Q: The target is ribosome-binding factor A from Bacillota: MNNKRINRISEEVKKALSYIISNDLKDPRISPMTSVTHVDVTGDLRYAKVYISVLGNEREKDNTIKGLESAKGFIRNEIGDKVDLRYIPEPIFQLDESIERGIYMSKLIDKVNKKDKRGSTDE

The starting antibody Fv, numbered sequentially along each chain, is: VH: QVQLVQSGAEVKKPGASVKVSCKAFGYTFTDFYIHWVRQAPGQGLEWVGWIKPKKGRTNYAQKFQGRVTMTRDTSISTAYMELSRLRSDDTAVYYCARLLGGYYALAIWGQGTMVTVSS VL: DIQMTQSPSSVSASVGDRVTIACRASESVGYSLNWYQQRPGKAPQLLIYAADALQSGVPSRFSGSGSGTDFTLTINSLQPEDFATYYCQQGNNDPLTFGGGTKLEIK

Predicted complex (target, then binder):
Amino acid sequence: MNNKRINRISEEVKKALSYIISNDLKDPRISPMTSVTHVDVTGDLRYAKVYISVLGNEREKDNTIKGLESAKGFIRNEIGDKVDLRYIPEPIFQLDESIERGIYMSKLIDKVNKKDKRGSTDE
Amino acid sequence: QVQLVQSGAEVKKPGASVKVSCKAFGYTFTDFYIHWVRQAPGQGLEWVGWIKPKKGRTNYAQKFQGRVTMTRDTSISTAYMELSRLRSDDTAVYYCARLLGGYYALAIWGQGTMVTVSS
Amino acid sequence: DIQMTQSPSSVSASVGDRVTIACRASESVGYSLNWYQQRPGKAPQLLIYAADALQSGVPSRFSGSGSGTDFTLTINSLQPEDFATYYCQQGNNDPLTFGGGTKLEIK
């Protein structure tokens, strides 16, 4: 399996998962502040590692992962309706903290840029 | 108010076919999977398969592949399960059940349909 | 196929007792584990979904716990109407599979 095909499958699965989580799951344990940030399908197509961003406290994050894991069979079959694959990879959900880390870094960069902006705003 | 109502008991001979109906009330029929589960007398629960009513997509347990056909008529909110080439060990109560939203948990059950296969 | 093993196969207990029923999956099912109650001559009824979520209308004396391969249904303060057979069921993979059942007898 070449990397280009695996990357295409990963993006199609990501698109399907984003739709399913937003529209087909009616579980109150899944935070409305949930998004799929990226998906890595394994080379053998058996697994899809799904990274989930949840803006909230640790309880909200844990409940969201628990809700998604509880719905795994349903989600897998819904992926089969939306993505034309012979074998539907089993999703494995985990938290992605990179968005929250990126917000922190952006605020830090803004502080540095304001200080530099007073010295370099001539451009 | 939400309920599934199944067709009545059937007595069949080996080699015949049976078609059980499951009519849905009180909800949007096309929004939820319908599962079929059977229970032989004195035995546990055995999954037969599911149908997704909107497009009619199905999935069957391997044991029933080639003998079971699940269909639906969305105009009357009814799901069907047809089992062919009946054997005596197909004697069971057949249940239809509706899924609980985004889970494979069976929240609403029909009353069951007894199918007896005897000579 | 994921095999589901329940224990015990039967249990006798008195009104007011605390009863636990175990369910083990042959491989991880995450939190995709459901519990049903079946009274004699009746269809099964959903008690617990997603390992520990209480279905609407189910008394709070019922609770579920566990994840992965090992799960428990607990009935606190057993009542006469709890006489029934209890089944676990995994929803992680097709085919959906059920435990063999646990018959609860009230003394």
């Amino acid at each position: 399996m070449n990397n280009k095909r695996i990357n295409r499958i990963s993006e199609e699965v990501k698109k399907a998962l984003s739709y399913i989580i937003s529209n087909d799951l009616k579980d109150p344990r899944i935070s409305p502040m949930t998004s799929v940030t990226h998906v890595d399908v394994t080379g053998d197509l058996r697994y899809a590692k799904v990274y989930i961003s949840v803006l909230g406290n640790e309880r909200e994050k844990d409940n969201t992962i628990k809700g998604l894991e509880s719905a795994k069979g349903f989600i897998r079959n819904e992926i089969g309706d939306k993505v034309d694959l012979r074998y539907i990879p089993e999703p494995i959900f985990q938290l992605d903290e990179s968005i929250e880390r990126g917000i922190y870094m952006s605020k830090l960069i803004d502080k540095v840029n304001k200080k530099d902006k007073r010295g370099s705003t001539d451009e | 108010q939400v309920q599934l109502v199944q067709s009545g008991a059937e007595v069949k001979k080996p080699g015949a076919s049976v078609k059980v109906s499951c009519k849905a009330f009180g909800y949007t029929f096309t929004d939820f999977y319908i599962h079929w589960v059977r229970q032989a007398p004195g035995q546990g629960l055995e999954w037969v398969g599911w149908i997704k009513p909107k497009k009619g997509r199905t999935n069957y347990a391997q044991k029933f592949q080639g003998r079971v056909t699940m269909t639906r008529d969305t105009s009357i909110s009814t799901a069907y399960m047809e089992l062919s080439r009946l054997r005596s060990d197909d004697t069971a109560v057949y249940y239809c059940a509706r899924l609980l939203g985004g889970y494979y948990a069976l929240a609403i059950w029909g009353q069951g349909t007894m199918v007896t296969v005897s000579s | 196929d994921i095999q589901m093993t329940q224990s015990p196969s039967s249990v006798s207990a008195s009104v007011g007792d605390r009863v636990t029923i175990a369910c083990r999956a042959s491989e991880s099912v995450g939190y995709s584990l459901n519990w049903y109650q079946q009274r004699p001559g009746k269809a099964p009824q959903l008690l617990i979904y997603a390992a520990d979520a209480l279905q609407s209308g189910v008394p709070s004396r019922f609770s579920g716990s566990g994840s992965g391969t090992d799960f428990t249904l607990t009935i606190n303060s057993l009542q006469p109407e709890d006489f029934a057979t209890y089944y676990c069921q995994q929803g992680n993979n097709d085919p959906l599979t059920f435990g063999g059942g646990t018959k609860l007898e009230i003394k």

A: All structures and binding effects discussed here are computed predictions, not laboratory measurements.

Q: The first round changes G to F at VL position 30. Does this variant bind more tightly than the start?

A: Yes, it is predicted to, and it becomes the incumbent, the design that later changes build on. Glycine in this CDR-L1 position makes no lasting contact, whereas phenylalanine lies against target E69 and K72. VL N93 also gains a hydrogen bond to target R76. The ring probably helps by covering the hydrocarbon stretches of two charged side chains.

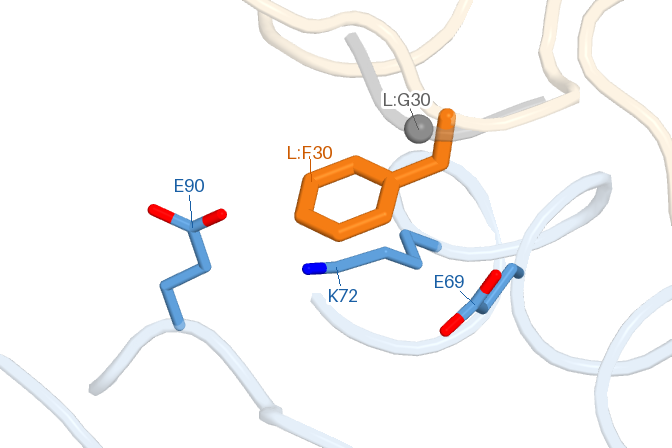
G to F at VL position 30, with the old side chain gray, the new one orange, and target E69, K72 and E90 blue. Here and below, any dashes link polar atoms that lie close in one sampled model; only those that persist from model to model count as bonds in the text.

Q: Next come K to S at VH position 55 and L to N at VH position 99. Does this variant bind more poorly than the incumbent?

A: No, predicted binding is comparable, and the incumbent stays. In CDR-H2, serine only grazes target D81, as lysine does. In CDR-H3, the polar asparagine gives up most of leucine's contact with target F74, a loss the design seems to tolerate.

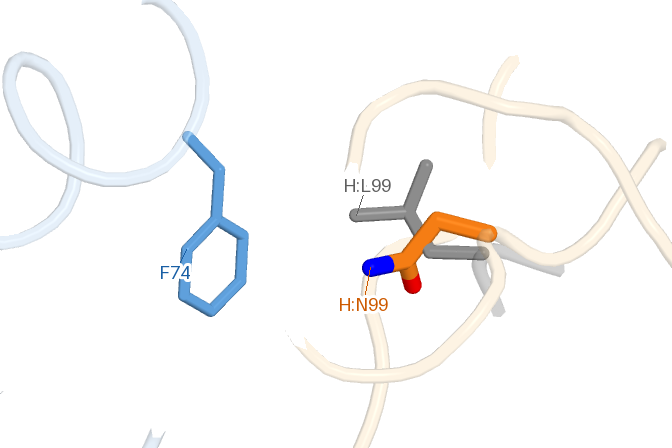
L to N at VH position 99, beside target F74.

Q: Do Y to V at VH position 104 and S to N at VL position 32 leave binding intact?

A: No, they severely impair modelled binding and are dropped. Valine in CDR-H3 still meets target G73 and F74 but loses tyrosine's packing and hydrogen bond with N77. In CDR-L1, asparagine bonds to the backbone of target E69 instead of S70. VL N92 also loses its backbone bond to target G73, among other shifts. Neither change can be blamed alone.

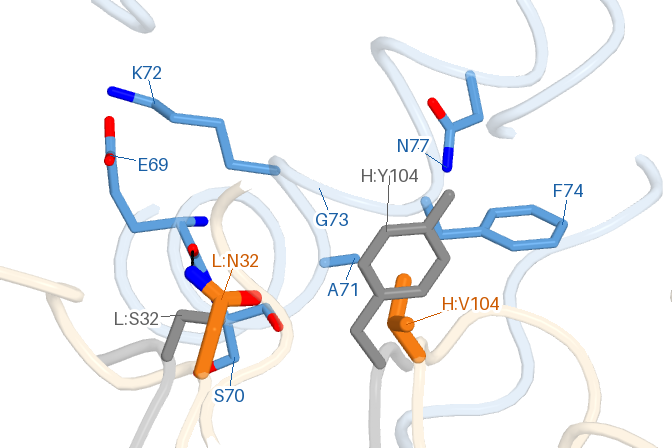
S to N at VL position 32 and Y to V at VH position 104, near target E69, S70, G73, F74 and N77.

Q: Is Y to N at VH position 104 an improvement on the incumbent?

A: Yes, a predicted improvement, and it is carried forward. Asparagine keeps tyrosine's contact with target F74 but not those with G73 and N77. VH Y33 and K55 gain hydrogen bonds to the backbones of target N77 and D81, respectively, while some other contacts disappear. The interface may settle differently, but the contacts do not clearly explain the gain.

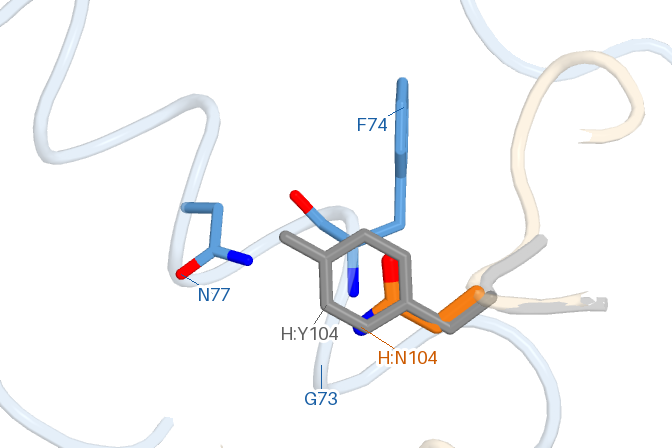
Y to N at VH position 104, with target G73, F74 and N77.

Q: With G to S at VH position 102, does the antibody hold on more tightly?

A: Seemingly not; its computed grip stays similar, so glycine remains. Where glycine only skims the target, serine in CDR-H3 rests against target L25 and F74 and bonds to the K26 backbone. The bonds just gained by VH Y33 and K55 vanish, possibly cancelling the benefit.

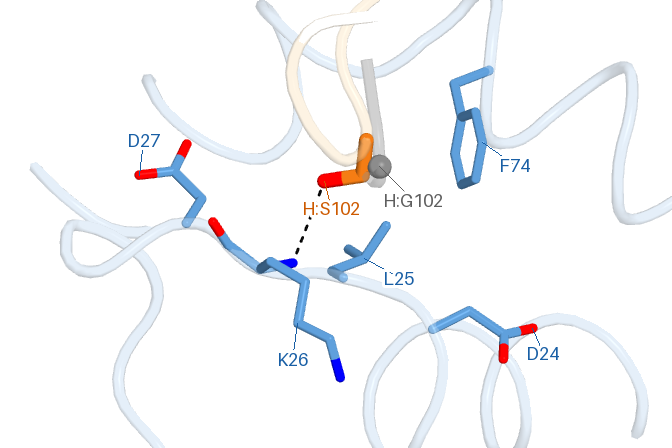
G to S at VH position 102, near target L25, K26 and F74.

Q: Take R to F at VH position 57 with Y to V at VL position 31. Is binding tighter than the incumbent's?

A: No, it is predicted to be far weaker, and neither is kept. Phenylalanine in CDR-H2 still touches target D81 but cannot reproduce arginine's salt bridge to it or the hydrogen bond to the N77 backbone. Valine in CDR-L1 contacts target E69 and S70 instead of K66 and S70. Losing the polar links plausibly hurts, though the lost tyrosine ring may matter too.

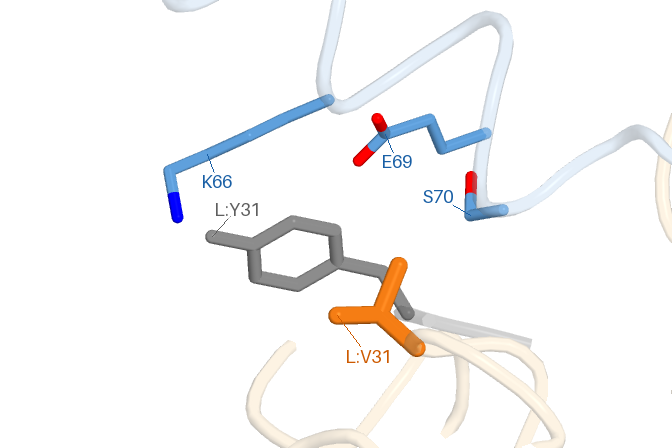
Y to V at VL position 31, with target K66, E69 and S70.

Q: With N to M at VL position 92 and N to H at VL position 93, is binding poorer?

A: Yes, the prediction is poorer, so the incumbent stands. Both CDR-L3 asparagines sit at the fringe of the interface. Methionine now leans on target K72, while histidine only brushes target R76 and E90. VL F30 loses its own contact with target K72, suggesting that the new packing displaces a useful one.

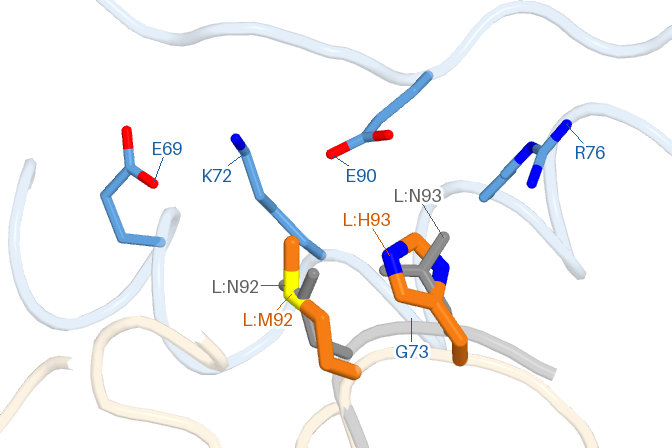
N to M at VL position 92 and N to H at VL position 93, near target K72, R76 and E90.

Q: Does N to P at VH position 104 leave binding intact?

A: Yes, predicted binding is essentially untouched, and asparagine stays. Proline sits against target A71 instead of F74. VL G91 gains a backbone bond to target G73, while VH L99 loses contact with target F74. These and other shifts appear to balance out.

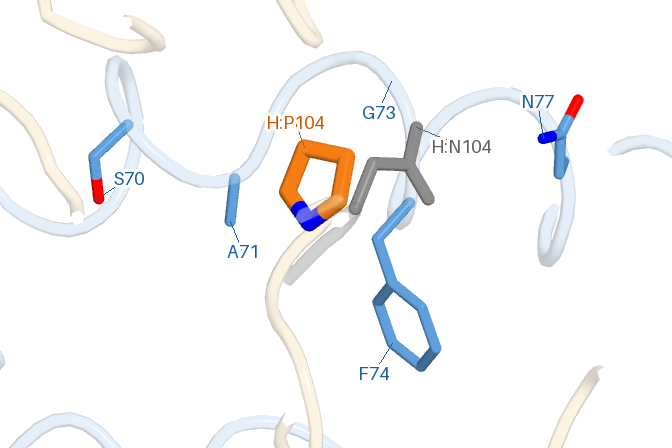
N to P at VH position 104, near target A71, G73 and F74.

Q: Would G to T at VH position 102 plus A to H at VL position 50 improve on the incumbent?

A: No, the pair is a large predicted step backward and is discarded. Both original residues have only faint contacts. Threonine meets target L25 and F74, and histidine in CDR-L2 packs and hydrogen-bonds with target R29 and S70. These added contacts do not explain the decline; crowding or the cost of burying polar groups might.

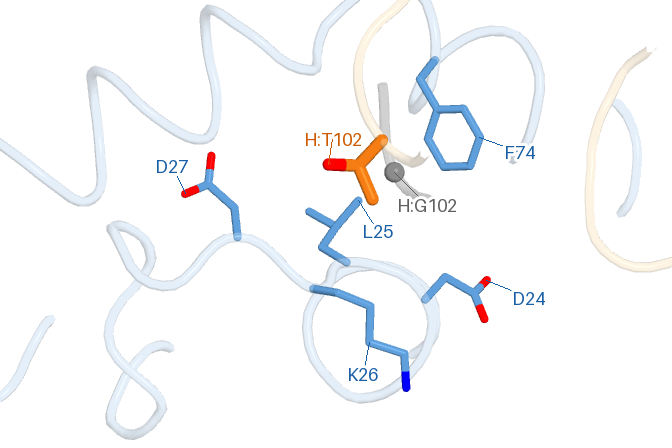
G to T at VH position 102, near target L25 and F74.

Q: Does K to N at VH position 55 give a firmer hold?

A: Seemingly not; the modelled hold is similar, and lysine stays. Lysine bonds to the backbone of target D81, and asparagine also hydrogen-bonds to that residue, although VH Y33 loses its bond to target N77. Positive charge appears dispensable here.

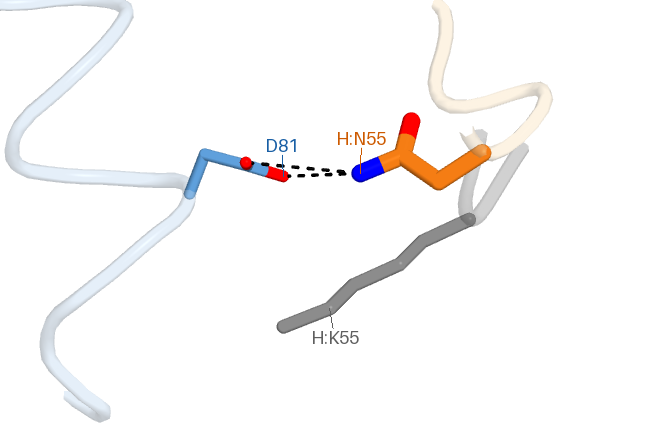
K to N at VH position 55, beside target D81.

Q: Does the variant with K to R at VH position 55 and F to Y at VL position 30 bind more tightly?

A: No, it is expected to bind about as tightly, so the incumbent remains. Arginine keeps the backbone bond to target D81 and adds a salt bridge, while tyrosine covers target E69 and K72 as phenylalanine does. Both changes conserve the side chain's character, which may explain the tie.

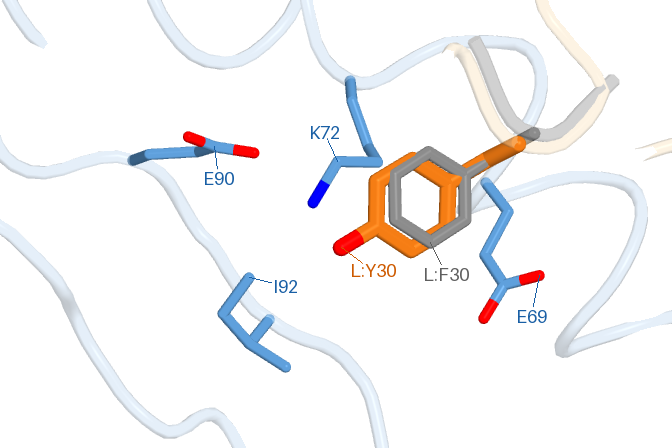
F to Y at VL position 30, near target E69 and K72.

Q: Consider W to S at VH position 50 with N to D at VL position 93. Does this variant bind more poorly?

A: Yes, computed binding weakens, and both are set aside. Serine is too small to replace the CDR-H2 tryptophan against target N77, and VH R57 loses its hydrogen bond to target N77 and salt bridge to D81. Aspartate turns a glancing contact with target R76 into a salt bridge, apparently without making up the difference.

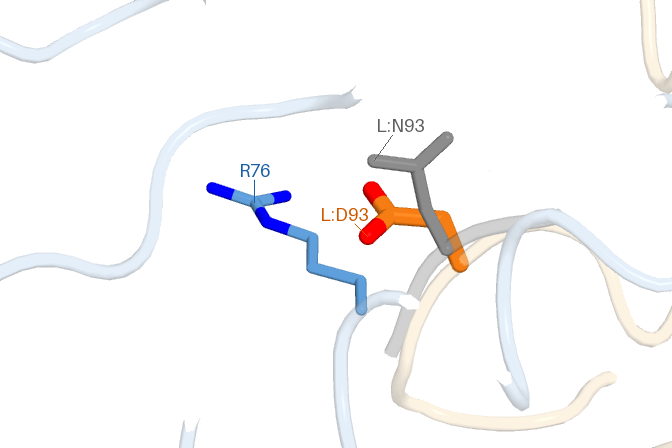
N to D at VL position 93, beside target R76.

Q: Do G to Q at VH position 101 and A to M at VL position 53 leave binding intact?

A: Yes, and they improve it in the prediction, giving a new incumbent. In CDR-H3, glutamine bonds to the backbone of target D24 and lies along K26, both of which glycine scarcely reaches. In CDR-L2, methionine meets target R29, where alanine has no stable contact. VL S32 lets go of target S70. Longer side chains reaching this target loop probably help, but their contributions cannot be separated.

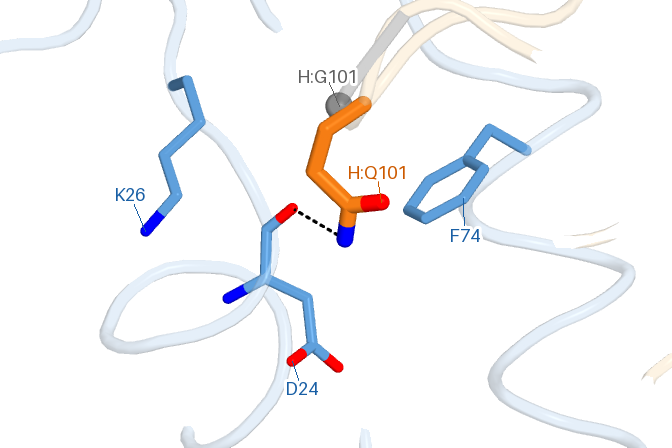
G to Q at VH position 101, with target D24, K26 and F74.

Q: Are R to K at VH position 57 and N to S at VL position 92 an improvement?

A: No, the prediction is roughly equal, and neither is adopted. Lysine trades arginine's links to target N77 and D81 for a bond to the G80 backbone. Serine hydrogen-bonds to target K72, which asparagine merely brushes, so gains may offset losses.

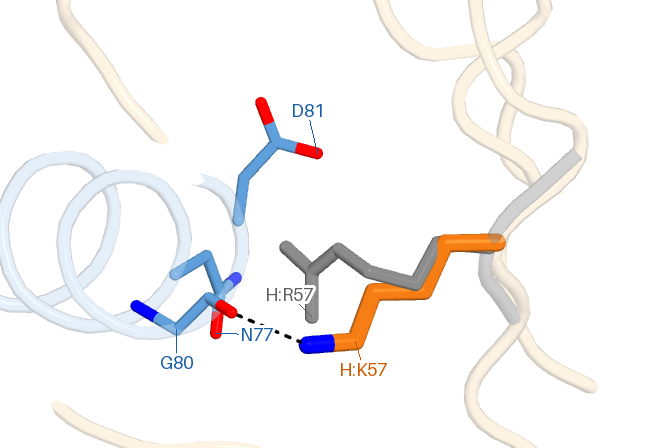
R to K at VH position 57, with target N77, G80 and D81.

Q: Does N to Q at VL position 92 tighten the antibody's grip?

A: Seemingly not; the predicted grip loosens, so asparagine stays. The longer glutamine presses against target K72 and hydrogen-bonds to E90, where asparagine has only marginal contact. These contacts leave the loss unexplained.

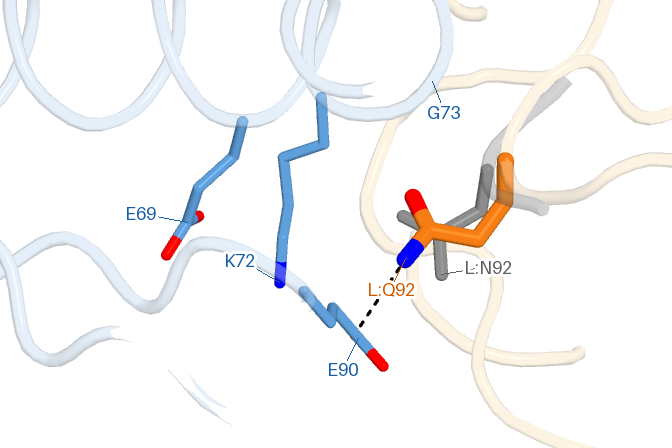
N to Q at VL position 92, near target K72 and E90.

Q: With A to T at VL position 50 and N to E at VL position 93, is binding tighter than the incumbent's?

A: No, it is modelled as less tight, and the incumbent holds. Threonine bonds to target R29 and rests on S70, both of which alanine hardly contacts. Glutamate loses asparagine's light touch on target R76 and E90. Either change could be responsible.

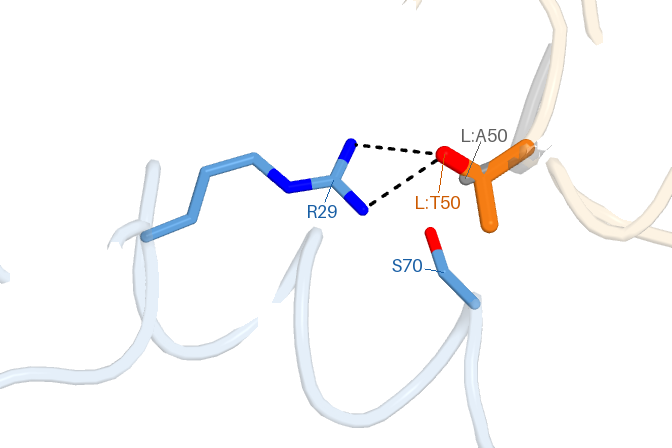
A to T at VL position 50, with target R29 and S70.

Q: Which design is best overall?

A: The one carrying VH Q101 and N104 with VL F30 and M53. It is predicted to bind far better than the start, with a confidently modelled interface: VH: QVQLVQSGAEVKKPGASVKVSCKAFGYTFTDFYIHWVRQAPGQGLEWVGWIKPKKGRTNYAQKFQGRVTMTRDTSISTAYMELSRLRSDDTAVYYCARLLQGYNALAIWGQGTMVTVSS VL: DIQMTQSPSSVSASVGDRVTIACRASESVFYSLNWYQQRPGKAPQLLIYAADMLQSGVPSRFSGSGSGTDFTLTINSLQPEDFATYYCQQGNNDPLTFGGGTKLEIK

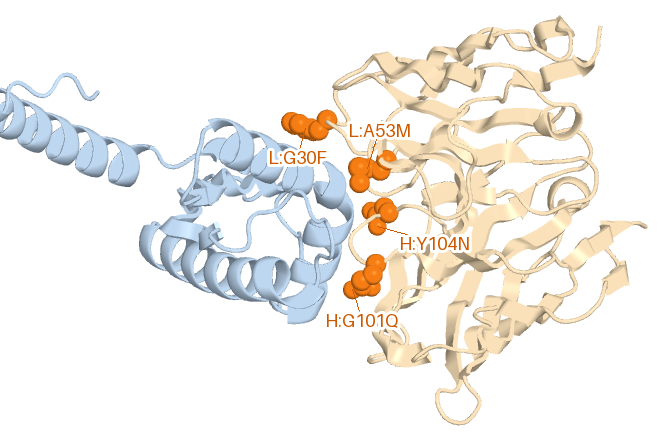
The final complex, with the target pale blue, the binder pale orange and side chains that differ from the start as orange spheres.

Q: What does this target want from a binder?

A: The predictions favor aromatic packing and complementary charge along the target's helical surface. VH Y33 and W50 cover target N77, while VH Y33, L99 and N104 gather around target F74. The basic VH K52 pairs with target E78 and D81, VH R57 with target D81, and the acidic VL D52 with target K66. VL Y31 covers target K66 and S70, and VH Y103 engages target D27.

They also favor an aromatic ring at VL 30 over target E69 and K72, and asparagine over tyrosine at VH 104, where proline does about as well as asparagine. Glutamine at VH 101 and methionine at VL 53 are favored as a pair, reaching target D24, K26 and R29.

They argue against lengthening VL 92. Less certainly, since the evidence comes from paired changes, they discourage enlarging VL A50, removing the rings of VH W50 or VL Y31, putting phenylalanine at VH 57, or combining VH V104 with VL N32. Extra contacts alone do not ensure better predicted binding.